The target is a bacterial toxin of the PemK/MazF family, the toxin half of a type II toxin-antitoxin system. Many members of this family are ribonucleases that cut messenger RNA.

Target sequence: MHSGEIVLVDLVQSDGKTKRRPALLLRQMPPFNDWLLCGVSTQLHQEVAGFDIPLSSGQAYFKETGLLKDSIIRLGFLAVLPSRQIIGKIGTVPSEVISLALERLSLHLKP

The binder is a nanobody of 113 residues, and residues in both chains are numbered sequentially along the sequences shown, not by an antibody scheme.

Starting binder sequence: EVQLVESGGGVVQPGGSLRLSCVASRILPSDSIMAWYRQTPGNQRDWLATINTRGHSNYADSVKGRFTVSRDNAKNTVYLQMNSLRPEDTALYYCRDMIEDYWGQGTLVTVSS

The two are predicted to dock like this:
């Protein structure tokens, strides 16, 4: 497993229910190397412009994501999970997309 | 409810090939993600390969270049072509619907000289 992989995971939503969904692997966290990840959603109306990252089916790399529909990388939808809770890999994003995700998240965390 | 049935396992010499099949009892959803796993005694099931309905596939490093996953959506069947088999590939092989979490019963592959 590497940063920039799209994986399938079970995530707890704001209503307290667990839903299986795609997520982007961001980075392993000390000390146990659990994965920081963010949710991927087809709910396009939830995009925060300038923060979230759209994944459009018209982009050349979209097939490599393993996604079937236009989606958004929701950078505010974060979780830290051990590797054993990651169901499996379904795709990847280009290095440019993971770099952008990390940059935007870092800038947001530093007021 | 969906039943998944694997077949095609058997005994093969090192360097040999096998093709596994996984047949679903109902038409798989258009957003289904199908996967192959294997398990050796005393260990967890290891993910090997994933395929979506458009044929995009992903592989574990241990099998990349030797194994190929494919699917025939009209036949509700997923395949695993296994080439250049090694003794360490000896395992029980499972098909899984990764979304709905259905598992097959497994098919045994033994690679021995």
């Amino acid at each position: 497993m590497h940063s920039g992989e799209i994986v399938l995971v079970d995530l707890v939503q704001s209503d307290g229910k667990t839903k299986r969904r795609p997520a982007l692997l961001l980075r392993q966290m000390p000390p146990f190397n659990d994965w920081l990840l963010c949710g991927v959603s087809t709910q396009l109306h939830q995009e925060v412009a300038g923060f979230d990252i759209p994944l459009s089916s018209g982009q050349a790399y979209f097939k490599e994501t393993g996604l079937l529909k236009d989606s958004i990388i929701r950078l505010g939808f974060l979780a830290v999970l051990p590797s054993r809770q990651i169901i499996g890999k379904i795709g990847t994003v280009p290095s440019e997309v993971i770099s952008l995700a990390l940059e935007r998240l870092s800038l947001h965390l530093k007021p | 409810e969906v039943q998944l049935v694997e077949s095609g396992g058997g005994v093969v010499q090192p360097g040999g090939s096998l093709r596994l099949s996984c047949v679903a009892s109902r038409i798989l959803p258009s957003d289904s993600i199908m996967a192959w796993y294997r398990q050796t005694p005393g260990n967890q099931r290891d993910w090997l390969a994933t395929i979506n309905t458009r044929g995009h596939s992903n592989y574990a490093d241990s099998v990349k270049g030797r194994f190929t996953v494919s699917r025939d959506n009209a036949k509700n069947t997923v395949y695993l072509q296994m080439n250049s088999l090694r003794p360490e590939d000896t395992a029980l092989y499972y098909c899984r619907d990764m979304i709905e979490d259905y598992w097959g019963q497994g098919t045994l592959v033994t690679v021995s000289s």

The site on the target combines a strand edge, Ile87 to Thr92, with Leu8 and Arg20 on neighbouring strands, Lys63 and Glu64 on a helix, and Gly66 and Leu68 in a loop. It is a mixed surface: greasy patches at Leu8, Ile90 and Leu68, positive charges at Arg20 and Lys89, and exposed backbone that can hydrogen-bond.

The starting binder meets it mainly with its second and third CDRs. In CDR2, the side chains of Thr50, Asn52, Arg54, His56 and Asn58 hydrogen-bond to the target's backbone at Lys89, Gly66, Leu68, Glu64 and Ile90 respectively. In CDR3, Met98 covers Leu8, Ile87 and Gly88, Ile99 rests on Leu8, and Asp101 forms a salt bridge with Arg20. Arg96 sits near that same arginine despite its matching charge. Ile33 in CDR1 and the framework residues Tyr37 and Trp47 complete the contact.

Every structure and every outcome below is calculated by computer; none has been tested at the bench. Each design changes the best design so far, and its mutations are kept only if the prediction improves.

### Design 1: N52D/R96F

N52D/R96F, applied to this binder, yields a looser predicted binder of the target, so neither mutation is kept. Asn52 loses its hydrogen bond to the backbone of Gly66, and Asp52 finds no lasting partner on the target. Phe96 no longer places a positive charge near Arg20, but it only grazes Ile87. Ile99 also comes away from Leu8. Removing the like charge apparently does not make up for the contacts lost.

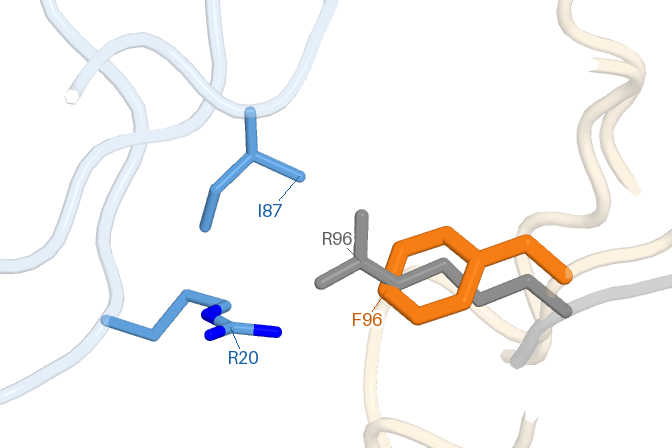
The binder's R96F mutation near target residues Arg20 and Ile87, with the old side chain in gray, the new one in orange and the target's residues in blue. Here and below, any dashes link polar atoms that lie close in one sampled model; the discussion ignores those that don't recur across predictions.

### Design 2: H56W/R96D

By the model's reckoning, the H56W/R96D variant is a weaker binder than the best design so far, which stays as it is. His56 hydrogen-bonds to the backbone of Glu64 and lies against that residue; Trp56 instead leans on Lys63 and Gly66. Asp96 has the opposite charge to Arg20 yet makes no stable contact. The large, mostly apolar tryptophan may suit this polar patch less well than histidine, though the two mutations cannot be separated.

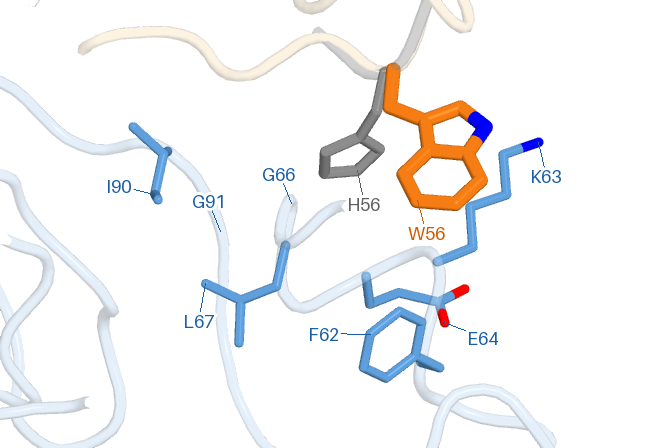
The binder's H56W mutation beside target residues Lys63, Glu64 and Gly66.

### Design 3: R96Q/M98E

Next to the best design so far, the R96Q/M98E variant is predicted to bind the target far worse. Met98 normally covers Leu8, Ile87 and Gly88, while its own backbone hydrogen-bonds to Arg20. The model does not settle on a placement for this variant, so its new contacts cannot be read. A likely factor is the charged glutamate, which is poorly matched to the greasy surface under Met98.

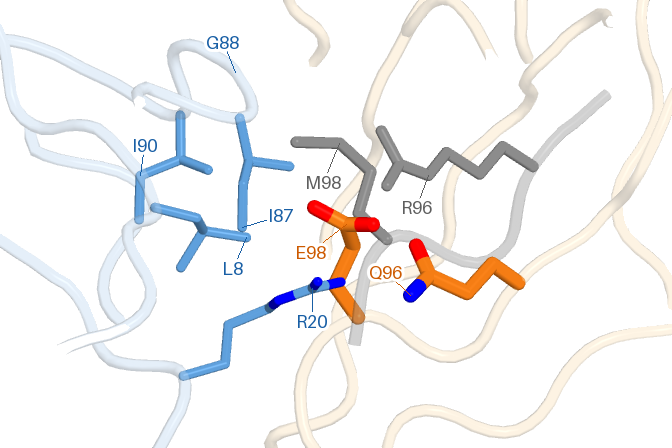
The binder's R96Q and M98E mutations near target residues Leu8, Arg20, Ile87 and Gly88.

### Design 4: S30G/T50R

S30G/T50R, applied to this binder, yields what is predicted to be a much looser binder of the target. Ser30 only brushes Leu68, but Thr50 hydrogen-bonds to the backbone of Lys89. The variant's placement is uncertain, so nothing firm can be said about how Arg50 sits. One plausible problem is that arginine is far larger than threonine and brings a positive charge close to Lys89.

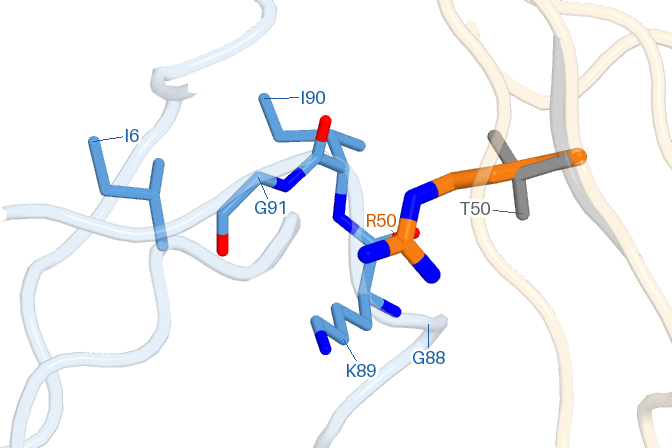
The binder's T50R mutation near target residues Lys89 and Ile90, with the variant laid onto the earlier design's pose.

### Design 5: T50D/R96W

By the model's reckoning, the T50D/R96W variant is a far weaker binder than the best design so far. Thr50 again loses its place beside Lys89, this time to an acid, and Arg96 gives way to a bulky aromatic. The predicted pose is too unsure to show which contacts survive. The negative charge of Asp50 might have been expected to suit Lys89, so charge alone does not explain the result.

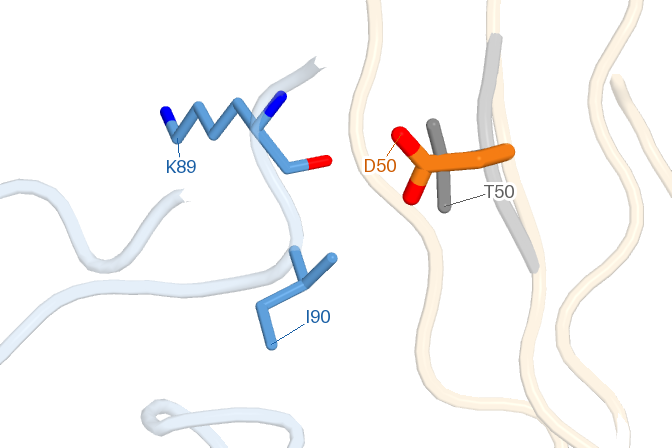
The binder's T50D mutation near target residues Lys89 and Ile90, with the variant laid onto the earlier design's pose.

### Design 6: D31N/N52G

Next to the best design so far, the D31N/N52G variant is predicted to bind the target far worse. Asp31 lies at the margin, just reaching Leu68, whereas Asn52 hydrogen-bonds to the backbone of Gly66. Glycine has no side chain with which to make that bond, which probably contributes to the loss. The variant's own contacts remain unclear because the model is not sure of its pose.

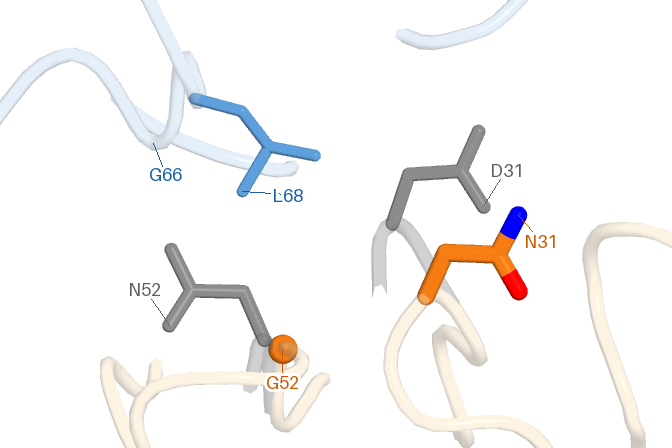
The binder's D31N and N52G mutations near target residues Gly66 and Leu68.

### Design 7: H56G/M98L

H56G/M98L, applied to this binder, yields a much looser predicted binder of the target. Leu98 keeps much of methionine's role: it still covers Leu8 and Ile87, and its backbone still bonds to Arg20, but it gives up Gly88. Gly56 keeps nothing of histidine's contact with Glu64, and Ile99 leaves Leu8. The missing side chain at position 56 probably costs something, but the share of each mutation is unknown.

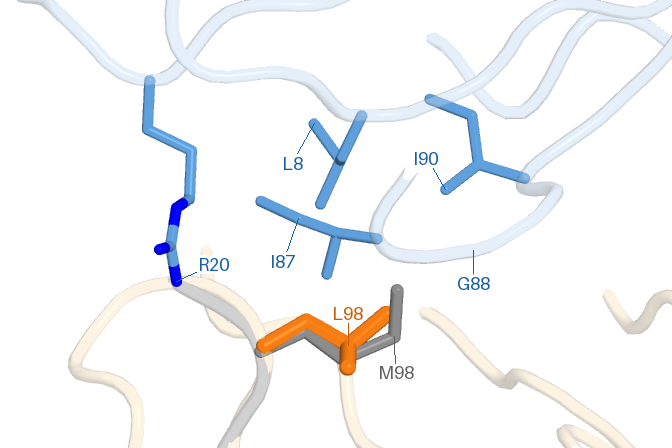
The binder's M98L mutation beside target residues Leu8, Arg20, Ile87 and Gly88.

### Design 8: S30I/T50M

By the model's reckoning, the S30I/T50M variant is a far weaker binder than the best design so far. Ile30 touches Leu68 as lightly as serine did. Met50 rests on Ile90 but drops threonine's hydrogen bond to the backbone of Lys89, and His56 shifts from Glu64 to Lys63. Methionine's apolar side chain adds greasy contact but cannot replace the lost polar link, which may be part of the cost.

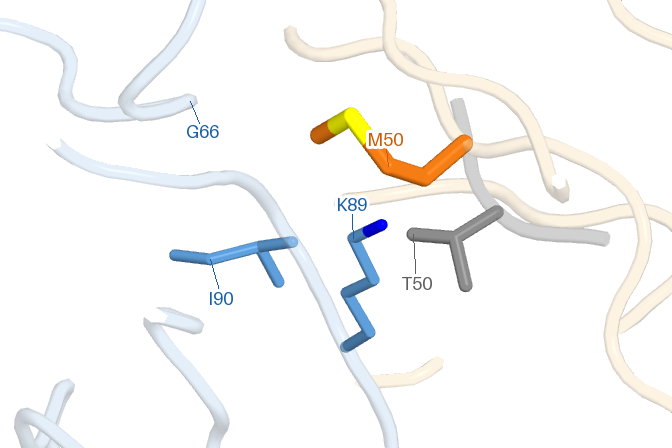
The binder's T50M mutation near target residues Gly66, Lys89 and Ile90.

### Design 9: N58K/M98D

Next to the best design so far, the N58K/M98D variant is predicted to bind the target far worse. Asn58 lies against Lys89 and Ile90 and hydrogen-bonds to the backbone of Ile90; Met98 covers the patch around Leu8. No reliable pose emerges for the pair. Both replacements look ill matched on charge: Lys58 would meet the positive Lys89, and Asp98 would face a greasy surface.

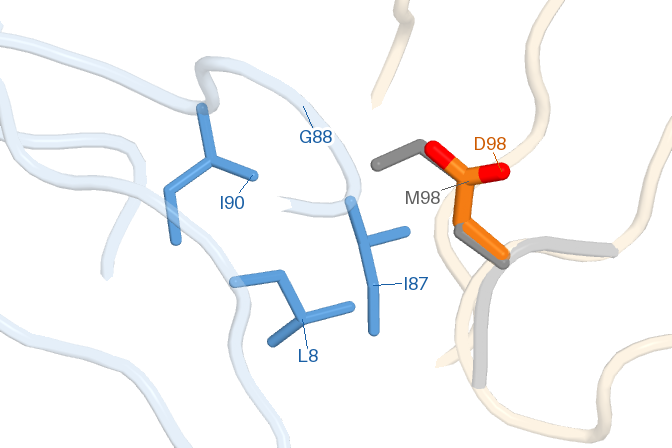
The binder's M98D mutation near target residues Leu8, Ile87 and Gly88, with the variant laid onto the earlier design's pose.

### Design 10: N58L/D101M

N58L/D101M, applied to this binder, yields what is predicted to be a much looser binder of the target. Two polar side chains become apolar here. Asn58 bonds to the backbone of Ile90, and Asp101 forms the salt bridge with Arg20; neither leucine nor methionine can do the same. That loss of polar pairing is a reasonable suspect, although the uncertain pose hides the contacts that replace it.

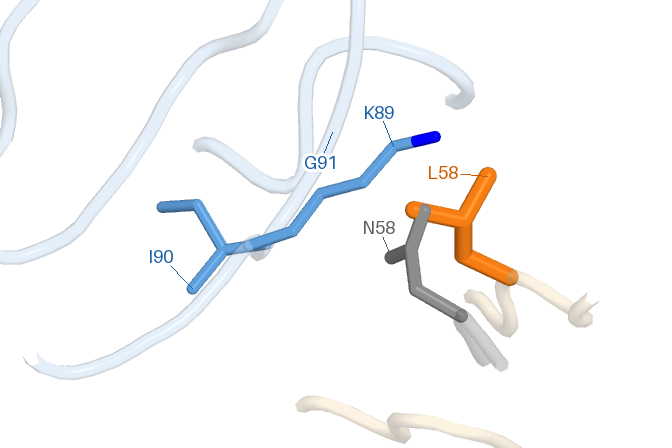
The binder's N58L mutation near target residues Lys89, Ile90 and Gly91.

### Design 11: N52D/R54L

By the model's reckoning, the N52D/R54L variant is a far weaker binder than the best design so far. Asp52 now touches Leu68 but no longer bonds to the backbone of Gly66. Leu54 still lies against Leu68 without arginine's hydrogen bond to that residue's backbone. His56 loses its bond to Glu64 as well, while the backbone of Ile99 gains one to Arg20. On balance, greasy contact at Leu68 seems a poor substitute for the missing hydrogen bonds.

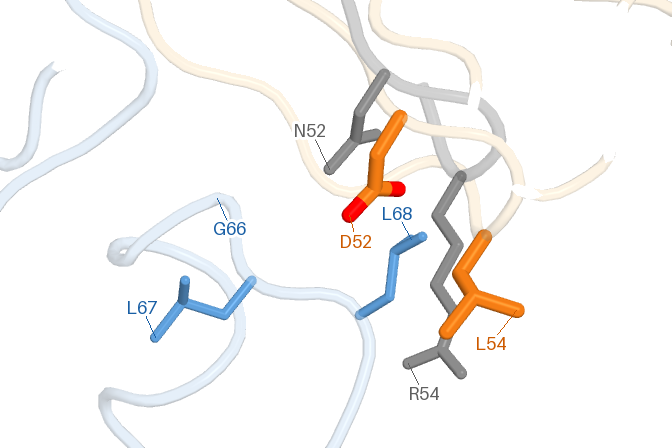
The binder's N52D and R54L mutations near target residues Gly66, Leu67 and Leu68.

### Design 12: S30R/T53D

Next to the best design so far, the S30R/T53D variant is predicted to bind the target about equally well, so the reference does not change. Both positions lie at the edge of the site, where serine and threonine merely skim Leu68. Arg30 has no stable contact, and Asp53 stays as marginal as threonine. Nearby, Asp31 now rests on Leu68, and Asp61 hydrogen-bonds to His2 of the target. These small gains do not translate into a clear predicted advantage.

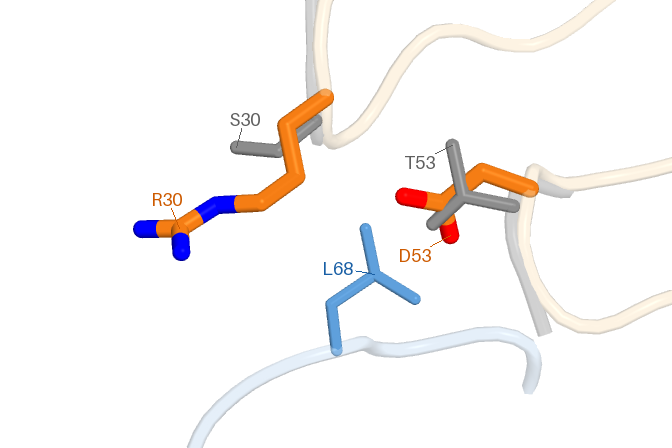
The binder's S30R and T53D mutations near target residue Leu68.

### Design 13: S30Y/D101S

S30Y/D101S, applied to this binder, yields a looser predicted binder of the target. Tyr30 reaches slightly further than serine, skimming Lys69 as well as Leu68. Ser101 still hydrogen-bonds to Arg20, and the backbone of Ile99 adds another bond there, but the salt bridge made by Asp101 is gone. An uncharged serine probably pairs less strongly with a positive arginine than aspartate does.

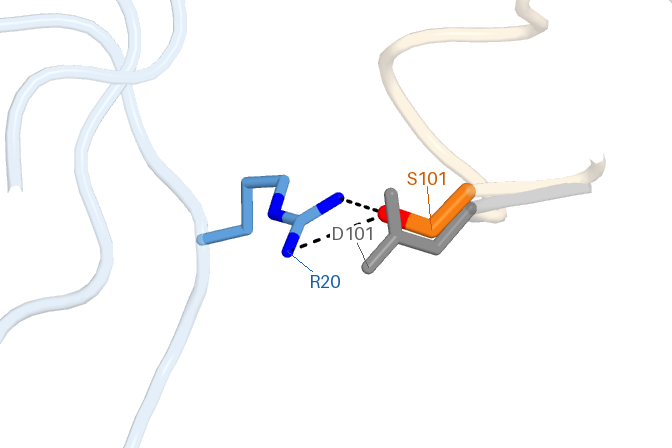
The binder's D101S mutation beside target residue Arg20.

### Design 14: S30D/T53S

By the model's reckoning, the S30D/T53S variant is a stronger binder than the best design so far, and both mutations are carried forward. The contacts hardly show why. Asp30 and Ser53 each skim Leu68, just as the residues before them did, and no other contact changes. The gain therefore belongs to the pair, without a visible cause and without a way to divide the credit.

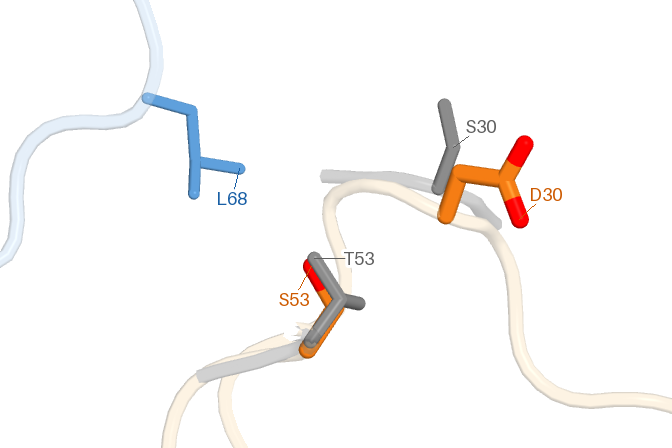
The binder's S30D and T53S mutations near target residue Leu68.

### Design 15: N52L/D101Q

Next to the best design so far, which now carries Asp30 and Ser53, the N52L/D101Q variant is predicted to bind the target far worse. Asn52 supplies the hydrogen bond to the backbone of Gly66, and Asp101 the salt bridge with Arg20. Leucine cannot make the first, and uncharged glutamine cannot make the second, so both losses may matter. The model gives no dependable pose from which to check what takes their place.

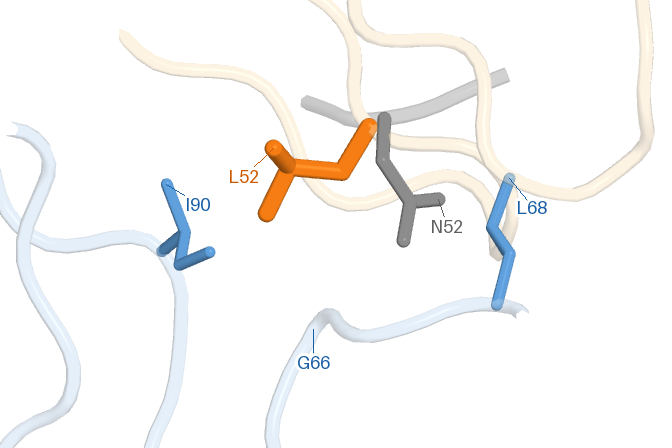
The binder's N52L mutation near target residues Gly66, Leu68 and Ile90.

### Design 16: N58G/D101T

N58G/D101T, applied to this binder, yields a much looser predicted binder of the target. Gly58 loses all of asparagine's contact with Lys89 and Ile90. Thr101 keeps a hydrogen bond to Arg20 but not the salt bridge. His56 moves off Glu64 to lie against Lys63 and bond to the backbone of Leu67, while Asn52 gains contact with Leu68. These new contacts apparently do not compensate for a missing side chain at 58 and a missing charge at 101.

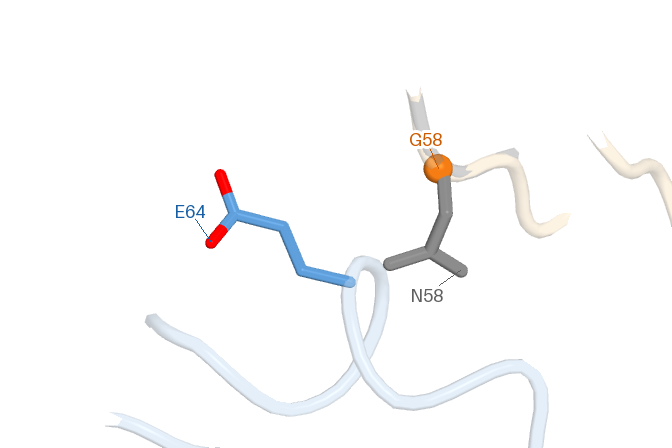
The region of the binder's N58G mutation near target residue Glu64, with the old binder laid onto the new pose.

### Design 17: N58E/I99L

By the model's reckoning, the N58E/I99L variant is a stronger binder than the best design so far, and both mutations are kept. Glu58 gives up asparagine's hydrogen bond to the backbone of Ile90, but it forms a salt bridge with Lys89 and extends its contact to Gly91. Leu99 rests on Leu8 much as isoleucine did, and His56 now also touches Gly66. The opposite charges of Glu58 and Lys89 offer a likely reason, though a contribution from Leu99 cannot be excluded.

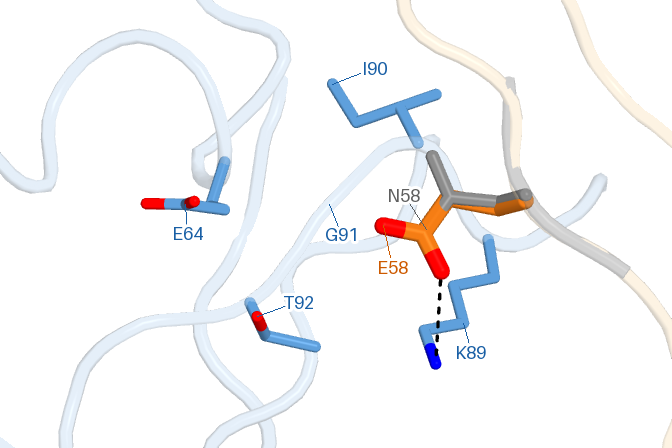
The binder's N58E mutation among target residues Glu64, Lys89, Ile90 and Gly91.

### Design 18: D30S/E58N

Next to the best design so far, the D30S/E58N variant is predicted to bind the target worse. It restores the starting residues at two positions while keeping Ser53 and Leu99. Ser30 skims Leu68 just as Asp30 does. Asn58 regains its hydrogen bond to the backbone of Ile90 but loses the salt bridge with Lys89 and the contact with Gly91. Losing that charge pair probably matters, but Asp30 may contribute too.

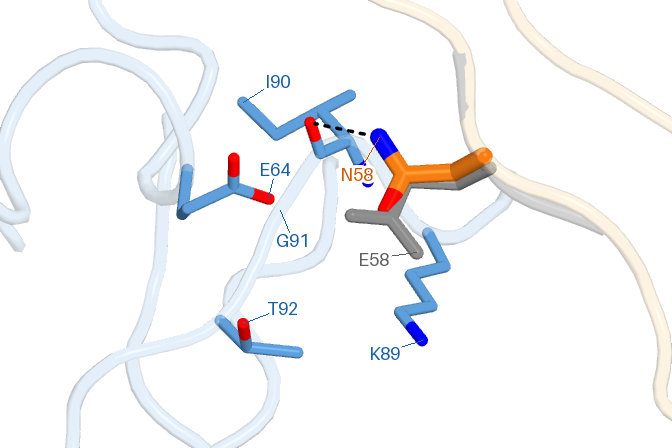
The binder's E58N mutation among target residues Glu64, Lys89, Ile90 and Gly91.

### Design 19: D31W/R96F

D31W/R96F, applied to this binder, yields what is predicted to be a much looser binder of the target. Trp31 skims Leu68 no more firmly than aspartate did, and Phe96 only grazes Arg20 and Ile87. The other listed contacts stay in place, so they do not account for so large a drop. Two bulky aromatics with little to rest on may simply fit poorly here.

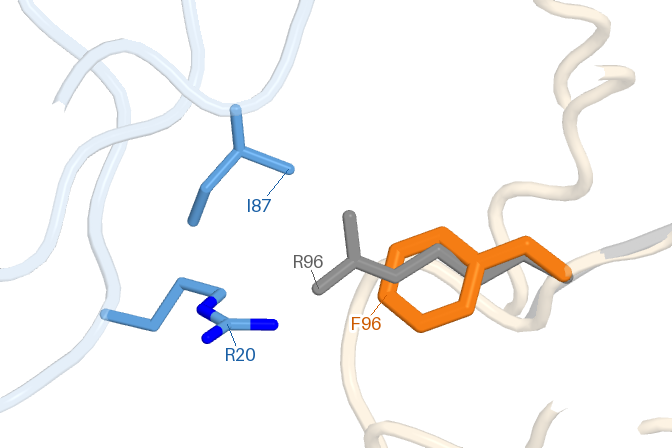
The binder's R96F mutation near target residues Arg20 and Ile87.

### The overall best design

The best design overall is the one reached with N58E/I99L. It differs from the starting binder by S30D, T53S, N58E and I99L, and is predicted to bind far better than that starting point.

Final binder sequence: EVQLVESGGGVVQPGGSLRLSCVASRILPDDSIMAWYRQTPGNQRDWLATINSRGHSEYADSVKGRFTVSRDNAKNTVYLQMNSLRPEDTALYYCRDMLEDYWGQGTLVTVSS

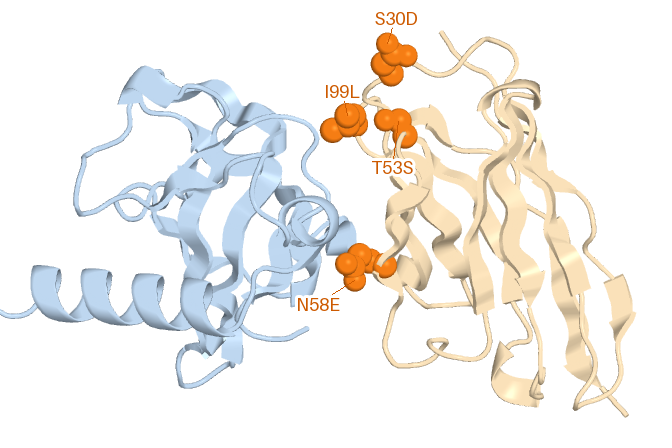
The whole final complex, with the target in pale blue, the binder in pale orange and the side chains that differ from the start as orange spheres.

### What this target wants from a binder

The predictions favor a binder that matches the target's charges, bonds to its exposed backbone and covers its greasy patches. Nearly every mutation was tried with a partner, so most of these lessons remain provisional.

Position 58 gives the clearest one. Glutamate, able to pair with Lys89, appears in a design that improves, and returning to asparagine appears in one that weakens. Lysine, leucine and glycine all occur in much weaker designs. At position 101, aspartate is favored for its salt bridge with Arg20; serine and threonine keep only a hydrogen bond, and no replacement tried there helps.

CDR2 needs compact polar side chains at 50 and 52. Threonine and asparagine bond to the backbone of Lys89 and Gly66, and every design that replaces either one is predicted to be weaker. Arg54 and His56 also appear worth keeping for their backbone bonds to Leu68 and Glu64, though fewer alternatives have been tried.

In CDR3, position 98 wants an apolar side chain over Leu8 and Ile87, and methionine is the best found. Acids there accompany large losses, and even leucine appears in a much weaker design. Leucine at 99 is compatible with the best result, but its own effect is not isolated. Arg96 is best left alone: its charge looks awkward beside Arg20, yet no design that replaces it improves.

Positions 30 and 53 lie at the margin near Leu68. Aspartate and serine there are favored as a pair, for reasons the contacts do not reveal.

The main things to avoid are positive charge beside Lys89, acids over the greasy patch at Leu8, and apolar or missing side chains where a hydrogen bond to the target's backbone is needed.